The target was a DUF86 domain-containing protein.

Target sequence: MQRKLLKYILDIESVIEEIESIKKKTQNDFNLFSEDIIFQRAVERDLEIIGEAIRKMIEINPEIQITASKNIIGLRNIISHAYDSVEPEMLWGIIQKNIPVLADEIRKLKAG

Starting binder sequence: ESKLKQIVDYAKANGLSLDEAKALGKDYEDEFVARVKSKEPGVSEEELQEIRDGFNVFYDPLEDMYNQ

This is the structural model for those sequences.
């Protein structure tokens, strides 16, 4: 495995841990998440890091299989160009539906 | 009030189908991309296409809210 690829894998793992901590602190409750802009901003930053890391990994090895790459990369670009806050429903959908699948895929890539 | 809620409320009030509500979402996607092009003249067409390819992050919660 290339050194740069492992770097991005480890970065994603670290950021996913922060996202899981945010889910725990909000009691996995969308209403608590949507009421606190600090959690939303943290998730926005986390998803920007993950989206850029995924893009870089695909540039290194285009054969990498990441199920939600388009959704996460697209949301990262939407966040970076939004001059206001991103809709909390978009953030919540990604961290509930896509991030757990990504975590499993990253674990498999790290092992292989 | 979120754009997502505005589209869904309008669609329900006017008897629009989910497909018609998604078409309104497509208008928003086009407006979003146009604003990015206008405000960020250095943005690449590849980055703009990445935004469009990932716009399901908007359409999925739109559909969920419509079906409520």
């Amino acid at each position: 495995m290339q050194r740069k690829l492992l770097k991005y894998i480890l970065d994603i793992e670290s950021v996913i841990e922060e996202i899981e901590s945010i889910k725990k602190k909000t009691q996995n409750d969308f209403n608590l998440f949507s009421e606190d802009i600090i959690f939303q901003r943290a998730v926005e930053r986390d998803l920007e890091i993950i989206g850029e890391a995924i893009r870089k990994m695909i540039e290194i090895n285009p054969e990498i299989q990441i199920t939600a790459s388009k959704n996460i990369i697209g949301l990262r670009n939407i966040i970076s160009h939004a001059y206001d806050s991103v809709e909390p429903e978009m953030l919540w959908g990604i961290i509930q539906k896509n991030i757990p699948v990504l975590a499993d895929e990253i674990r498999k890539l790290k092992a292989g | 009030e979120s754009k997502l809620k505005q589209i869904v409320d309008y669609a329900k009030a006017n008897g629009l189908s989910l497909d018609e509500a998604k078409a309104l979402g497509k208008d928003y996607e086009d407006e979003f991309v146009a604003r990015v092009k206008s405000k960020e003249p250095g943005v690449s067409e590849e980055e703009l296409q990445e935004i469009r390819d990932g716009f399901n992050v908007f359409y999925d919660p739109l559909e969920d809210m419509y079906n409520q």

All structures and binding outcomes described here were predicted by computation, and none was measured.

## Mutant 1: V36L

V36, in the binder's second helix, rested against target H81. Changing it to leucine had a negative predicted effect relative to the starting design, which remained the baseline. L36 still met H81, but binder K39 and E40 lost their contacts with target Y83. The longer side chain may have disturbed the fit of its neighbors.

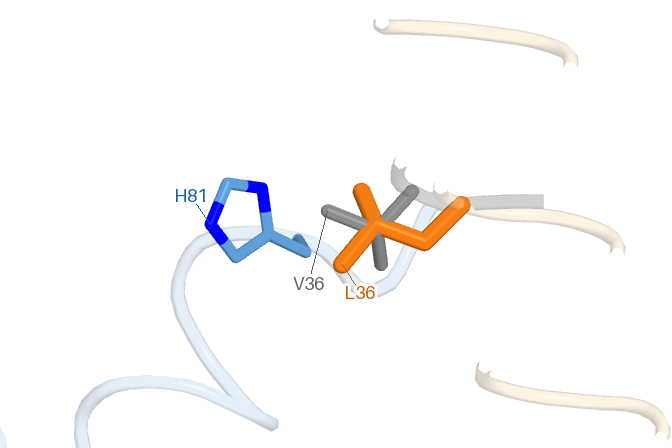
V36L beside target H81, with the old side chain in gray, the new one in orange and target residues in blue. Throughout, dashed lines are the polar contacts of just the one model drawn; the text goes by what most predictions agree on, which may be fewer bonds.

## Mutant 2: V36Q

The same valine beside target H81 was replaced by glutamine. The calculation strongly disfavored this mutant. Q36 kept the H81 contact, while the hydrogen bond from binder E40 to target Y83 disappeared. Glutamine is polar as well as longer than valine, and the cost of partly burying its amide could explain why it fared worse than leucine.

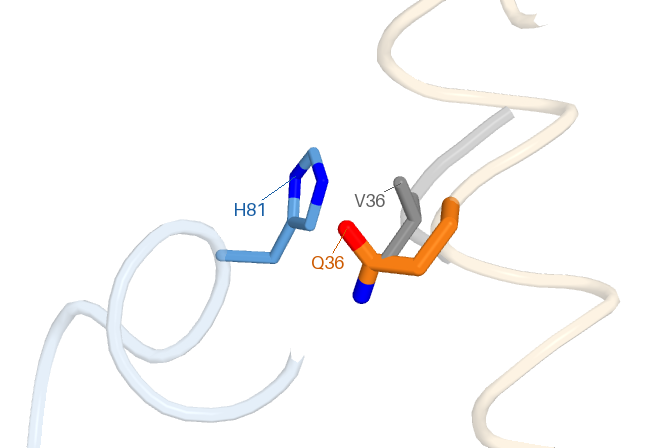
V36Q next to target H81.

## Mutant 3: V43D, E47T, F55L

Binder loop residue V43 grazed target H81. In the third helix, E47 lay against target N77 and hydrogen-bonded to H81, and F55 covered target I78. Mutating all three had a large negative predicted effect. The binder could no longer be placed reliably on the target, so neither the new contacts nor the responsible mutation could be identified.

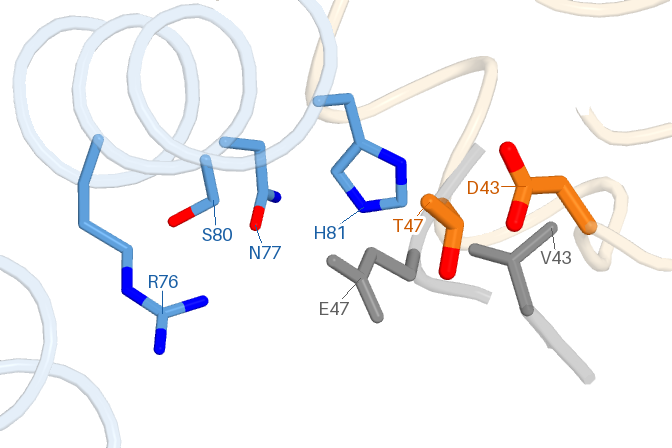
E47T and V43D with target R76, N77, S80 and H81.

## Mutant 4: V36I, E50D, F55Y

E50, in the binder's third helix, formed a salt bridge with target R55, hydrogen-bonded to N77 and touched I73. It was mutated together with V36 and F55, the partners of target H81 and I78. The combination was disfavored.

I36 and Y55 kept those partners, but D50 only brushed N77. Elsewhere, contacts with target Y83 were lost, while new ones formed with A82, S85 and E87. Aspartate was probably too short to reach R55, although its share of the penalty was not isolated.

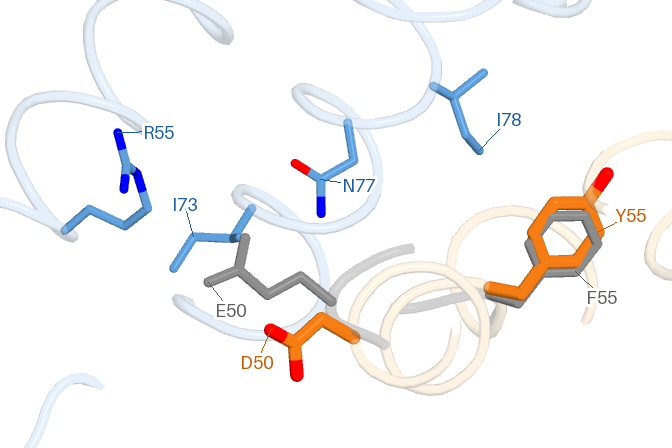
E50D and F55Y with target R55, I73, N77 and I78.

## Mutant 5: F58W

F58, a third-helix residue lying on target M90, was enlarged to tryptophan. The predicted effect was negative. W58 reached target E87 as well as M90, binder D60 replaced D64 in the salt bridge with target K97, and binder E40 stopped packing against target H81. These shifts suggested that the larger ring forced the interface to readjust.

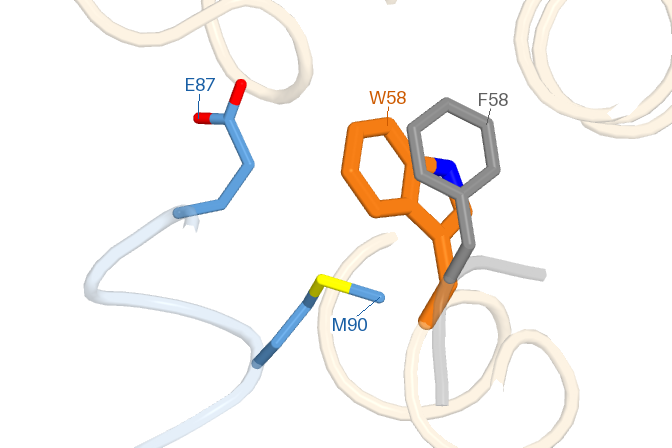
F58W near target E87 and M90.

## Mutant 6: P61V

Binder P61 sat within the third helix, against target E89. Its replacement by valine was favored by the calculation, and this mutant became the baseline.

V61 retained the E89 contact. Binder I51 and D53 gained contacts with target H81 and K70, respectively, while binder E40 lost its hydrogen bond to target Y83 and binder V57 left target L75. Proline lacks the backbone NH needed for helical hydrogen bonding, so removing it may have let the helix sit more naturally.

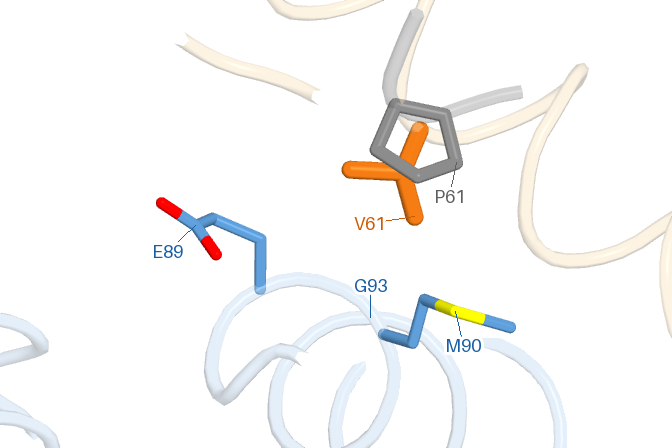
P61V with target E89, M90 and G93.

## Mutant 7: F58M, M65H

Along the binder's third helix, F58 contacted target M90 and M65 contacted target E89. The double mutation had a positive predicted effect and was carried forward.

M58 stayed on M90, whereas H65 had no stable partner. Binder L4 and Y28 gained packing against target E89 and E87, respectively. A flexible methionine may have fitted M90 more easily than an aromatic ring did, but the two mutations were not tested separately.

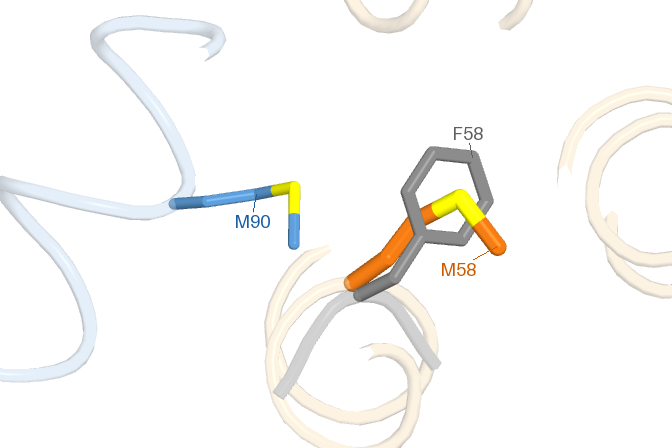
F58M beside target M90.

## Mutant 8: E50L, G54A, D64E

Binder E50 and D64 formed salt bridges with target R55 and K97, and E50 also hydrogen-bonded to N77. Between them in the third helix, G54 lightly touched target K70, N71, G74, L75, I78 and M90. The triple mutant was strongly disfavored and yielded no dependable binding geometry. Losing the charge at position 50 and crowding at position 54 were both plausible causes.

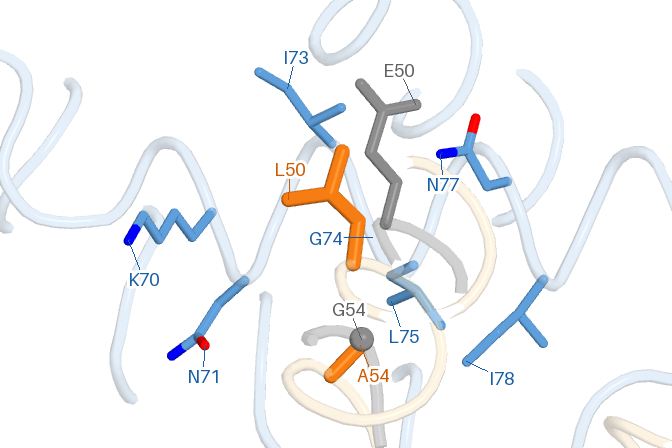
G54A and E50L with target K70, N71, I73, G74, L75, N77 and I78.

## Mutant 9: K39G, V57E

K39, in the binder's second helix, made only marginal contact with target Y83, whereas third-helix V57 nestled among target N71, M90 and I94. The calculation disfavored this pair of mutations.

G39 had no persistent contact, E57 lay against target M90, G93 and I94, and binder S2 gained a hydrogen bond to target E87. A carboxylate was probably a poor match for this largely nonpolar patch, though glycine could also have weakened the second helix.

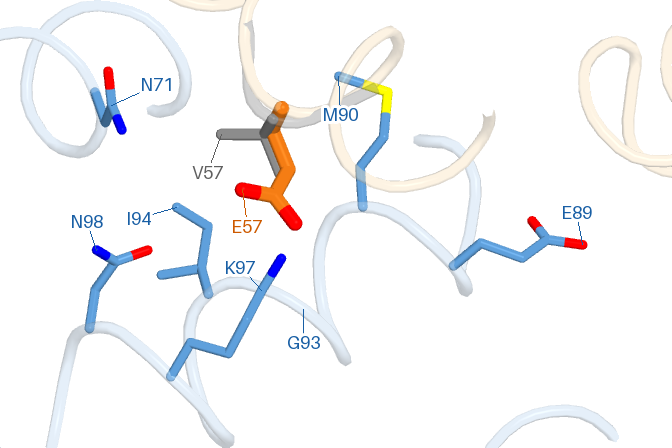
V57E among target N71, E89, M90, G93, I94, K97 and N98.

## Mutant 10: K39E, M58L

The charge of binder K39, at the edge of target Y83, was reversed, and M58, on target M90, became leucine. The predicted effect was neutral, and the baseline was kept. Both new residues reproduced the old contacts, suggesting that charge mattered little at position 39 and that either aliphatic side chain served at position 58.

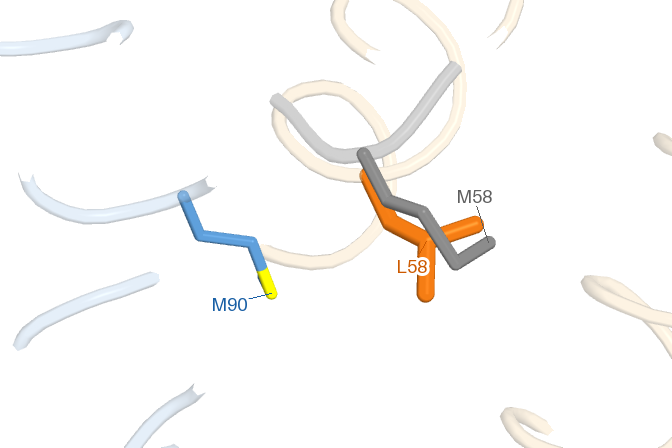
M58L against target M90.

## Mutant 11: K39Y, I51V, V57Y

Binder K39 skimmed target Y83, third-helix I51 rested on target N77 and H81, and V57 contacted target N71, M90 and I94. For the three mutations together, the predicted effect was strongly negative. No reliable complex emerged. Tyrosine may have been too bulky at position 57, or valine too small at 51, but there were no contacts to test either idea.

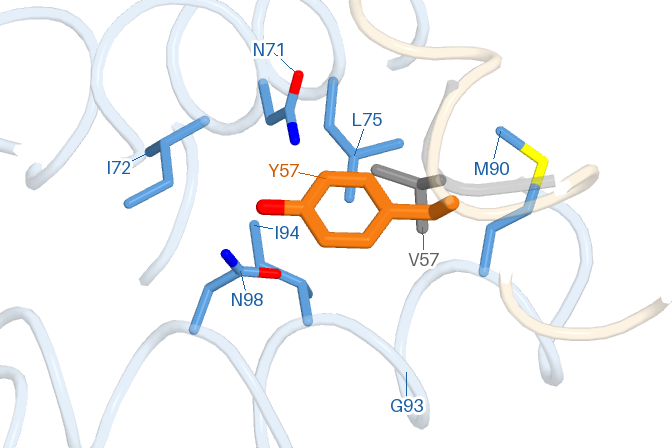
V57Y with target N71, I72, L75, M90, G93, I94 and N98.

## Mutant 12: E46K, E47V, H65M

Of these third-helix binder residues, only E47 engaged the target steadily, through a hydrogen bond to H81. The calculation favored the mutant, and all three mutations entered the baseline.

K46 found no lasting partner, and V47 only grazed target N77 and H81. The restored M65 again contacted target E89, which binder L4 released. The gain might have come from this methionine contact or from reduced repulsion within an acidic stretch of the binder. The E47 hydrogen bond, at least, appeared dispensable.

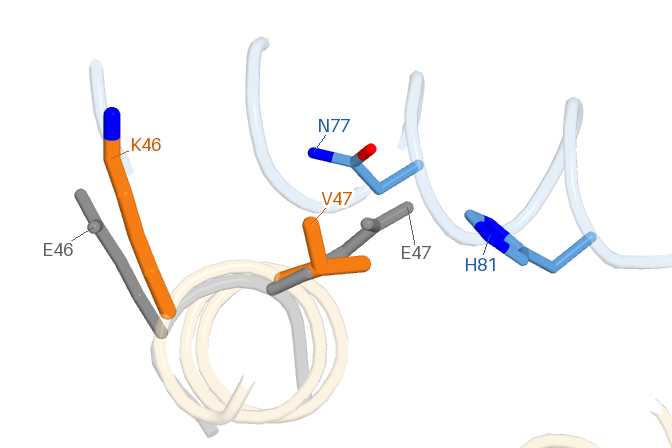
E47V and E46K with target N77 and H81.

## Mutant 13: E40N, I51V, G54A

Binder loop residue E40 hydrogen-bonded to target H81, I51 spanned target N77, I78 and H81, and G54 faced the target helix around G74. This combination was heavily disfavored.

N40 bonded to the backbone of H81, V51 retained only I78, and A54 pressed on G74 and L75. Binder V36, E50 and F55 lost packing contacts, although F32 and R35 reached target D84. The added methyl group may have pushed the helices apart, with the smaller V51 possibly adding to the loss.

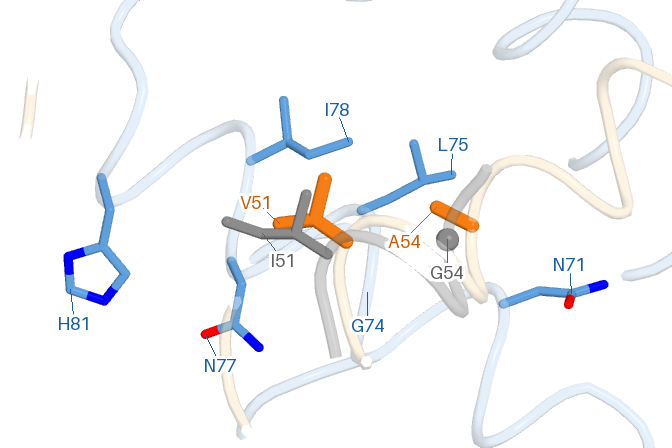
G54A and I51V with target N71, G74, L75, N77, I78 and H81.

## Mutant 14: L4Y

L4, in the binder's first helix, leaned on target E87. A negative effect was predicted for tyrosine at this position. Y4 extended across target E87, E89 and M90, and binder F55 also reached M90, but binder M58 and M65 lost their hold on M90 and E89. The ring seemed to compete for surface that the third helix already used.

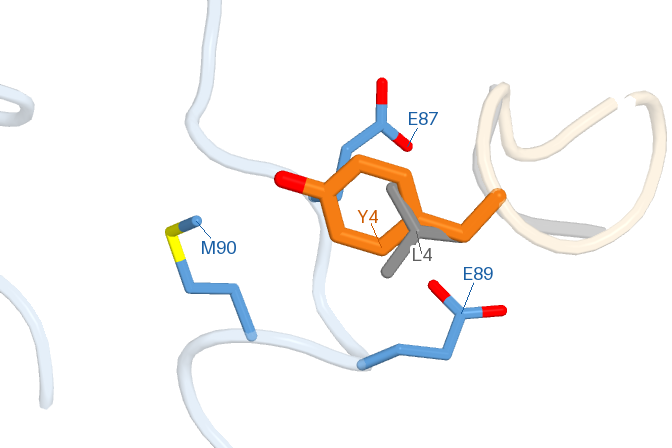
L4Y alongside target E87, E89 and M90.

## Mutant 15: V61A

Binder V61, in contact with target E89, was trimmed to alanine. The predicted effect was positive, making this mutant the baseline. A61 still touched E89, and binder S2 and L4 gained packing against target P88 and E89, respectively. Alanine's small size and strong helical preference may have allowed a closer fit, consistent with the progression from proline through valine.

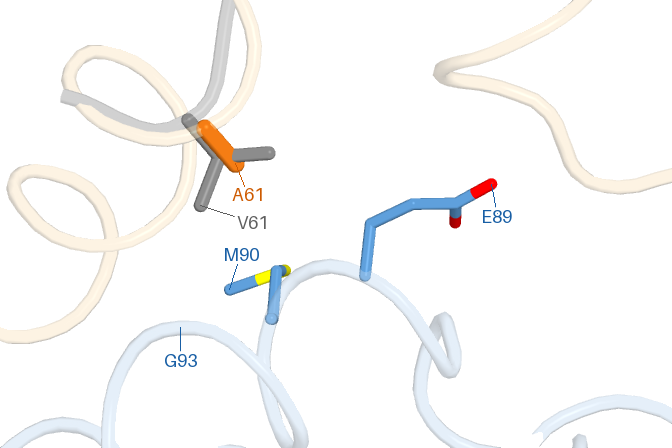
V61A with target E89, M90 and G93.

## Mutant 16: S2P

S2, in the binder's N-terminal loop, touched target P88 and hydrogen-bonded to E89. Proline was disfavored here. P2 made only faint contact with target E87, which lost its hydrogen bond with binder Y28 and gained one with the backbone of binder L4. Proline cannot donate a hydrogen bond and restricts the backbone, either of which could have unsettled this end of the binder.

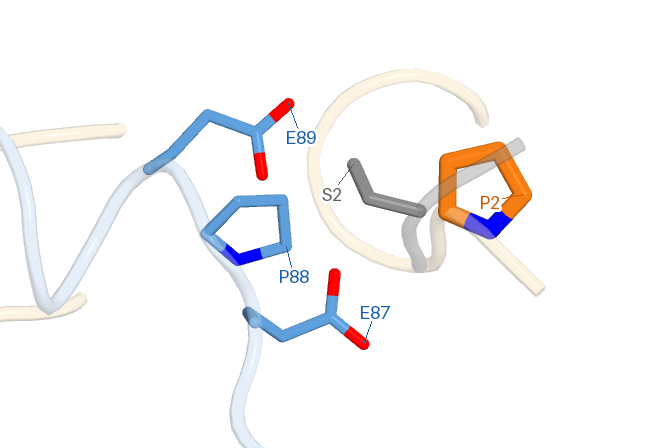
S2P near target E87, P88 and E89.

## Mutant 17: G54L

Binder G54, in glancing contact with target K70, N71, G74, L75, I78 and M90, was replaced by leucine. The predicted effect was large and negative.

L54 packed against target N71, G74, L75, I78, M90 and I94. Although some contacts formed elsewhere, binder E50 lost its salt bridge with target R55, and binder L4 and V36 parted from target E87 and H81. Leucine probably acted as a wedge between closely apposed helices, an interpretation that also fitted both mutants containing G54A.

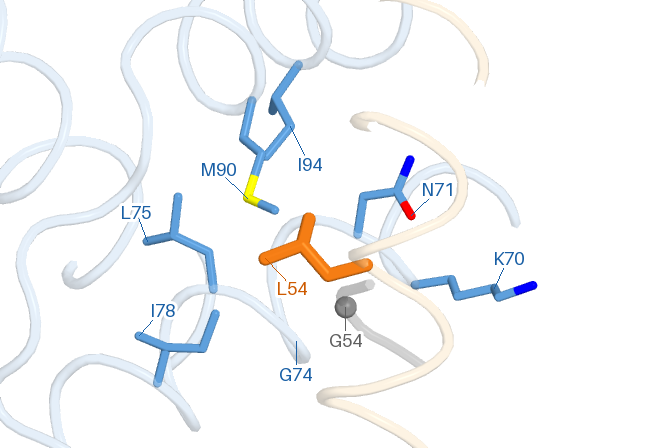
G54L among target K70, N71, G74, L75, I78, M90 and I94.

## Mutant 18: K39T

Binder K39, which lay against target Y83 in this baseline, was changed to threonine. The calculation showed essentially no preference, and the mutation was not retained. T39 preserved the Y83 contact, so lysine's length and charge appeared unnecessary.

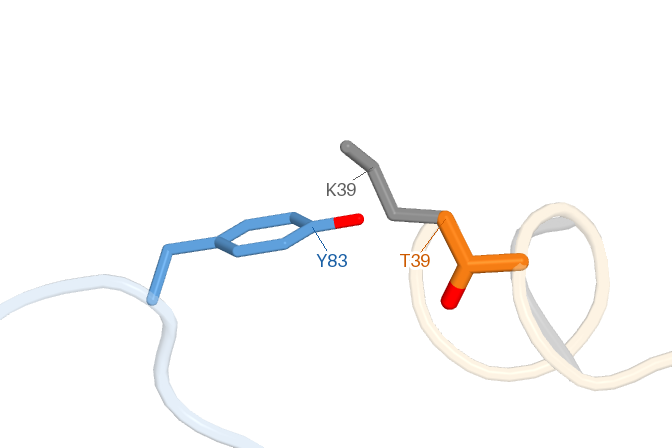
K39T beside target Y83.

## Mutant 19: F32V

F32, in the binder's second helix, contacted target I78 and A82. Substituting valine left predicted binding about the same, and the baseline stood. V32 touched target S85 instead. Binder S2 and K3 gained packing on target E87, as did binder E40 on target H81, while binder S2, Y28 and K39 lost earlier packing contacts. These changes may have offset one another.

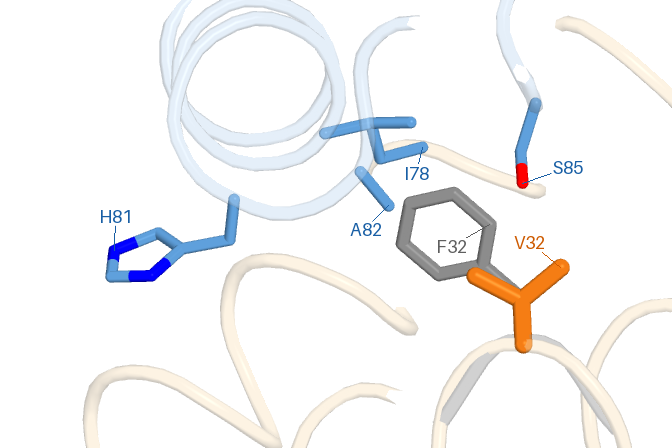
F32V with target I78, H81, A82 and S85.

## Final design and target preferences

The best design was mutant 15, which carried E46K, E47V, F58M and P61A and was strongly favored over the starting binder. Its interface was predicted with confidence.

Final binder sequence: ESKLKQIVDYAKANGLSLDEAKALGKDYEDEFVARVKSKEPGVSEKVLQEIRDGFNVMYDALEDMYNQ

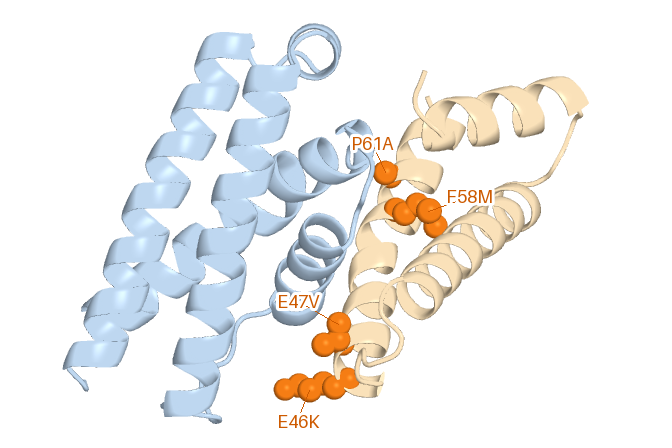
The final complex, with the target in pale blue, the binder in pale orange and side chains that differ from the start as orange spheres.

The predictions favored a binder whose third helix lay close against the target, with glycine at position 54 opposite target G74 and L75. Hydrophobic side chains surrounded that glycine: I51 and F55 on target I78, V57 on target M90 and I94, and methionine or leucine at 58 on M90. Against target E89, alanine was preferred at 61 over valine, and valine over proline, with binder M65 alongside.

Acidic binder residues flanked this core, E50 pairing with target R55 and D64 with target K97, although neither was mutated alone. The calculation also favored a compact valine at 36 against target H81, and serine at 2 and leucine at 4 beside target E87 to E89. Binder positions 32 and 39 tolerated some substitution, and position 47 did not need a hydrogen bond.

The clearest changes to avoid were added bulk at binder positions 4, 36 and especially 54, tryptophan at 58, and proline at 2 or 61. Combined mutations argued more tentatively against shortening I51, shortening or neutralizing E50, and placing a charged or aromatic residue at 57. Larger side chains repeatedly touched more of the target while displacing existing contacts, and predicted binding suffered.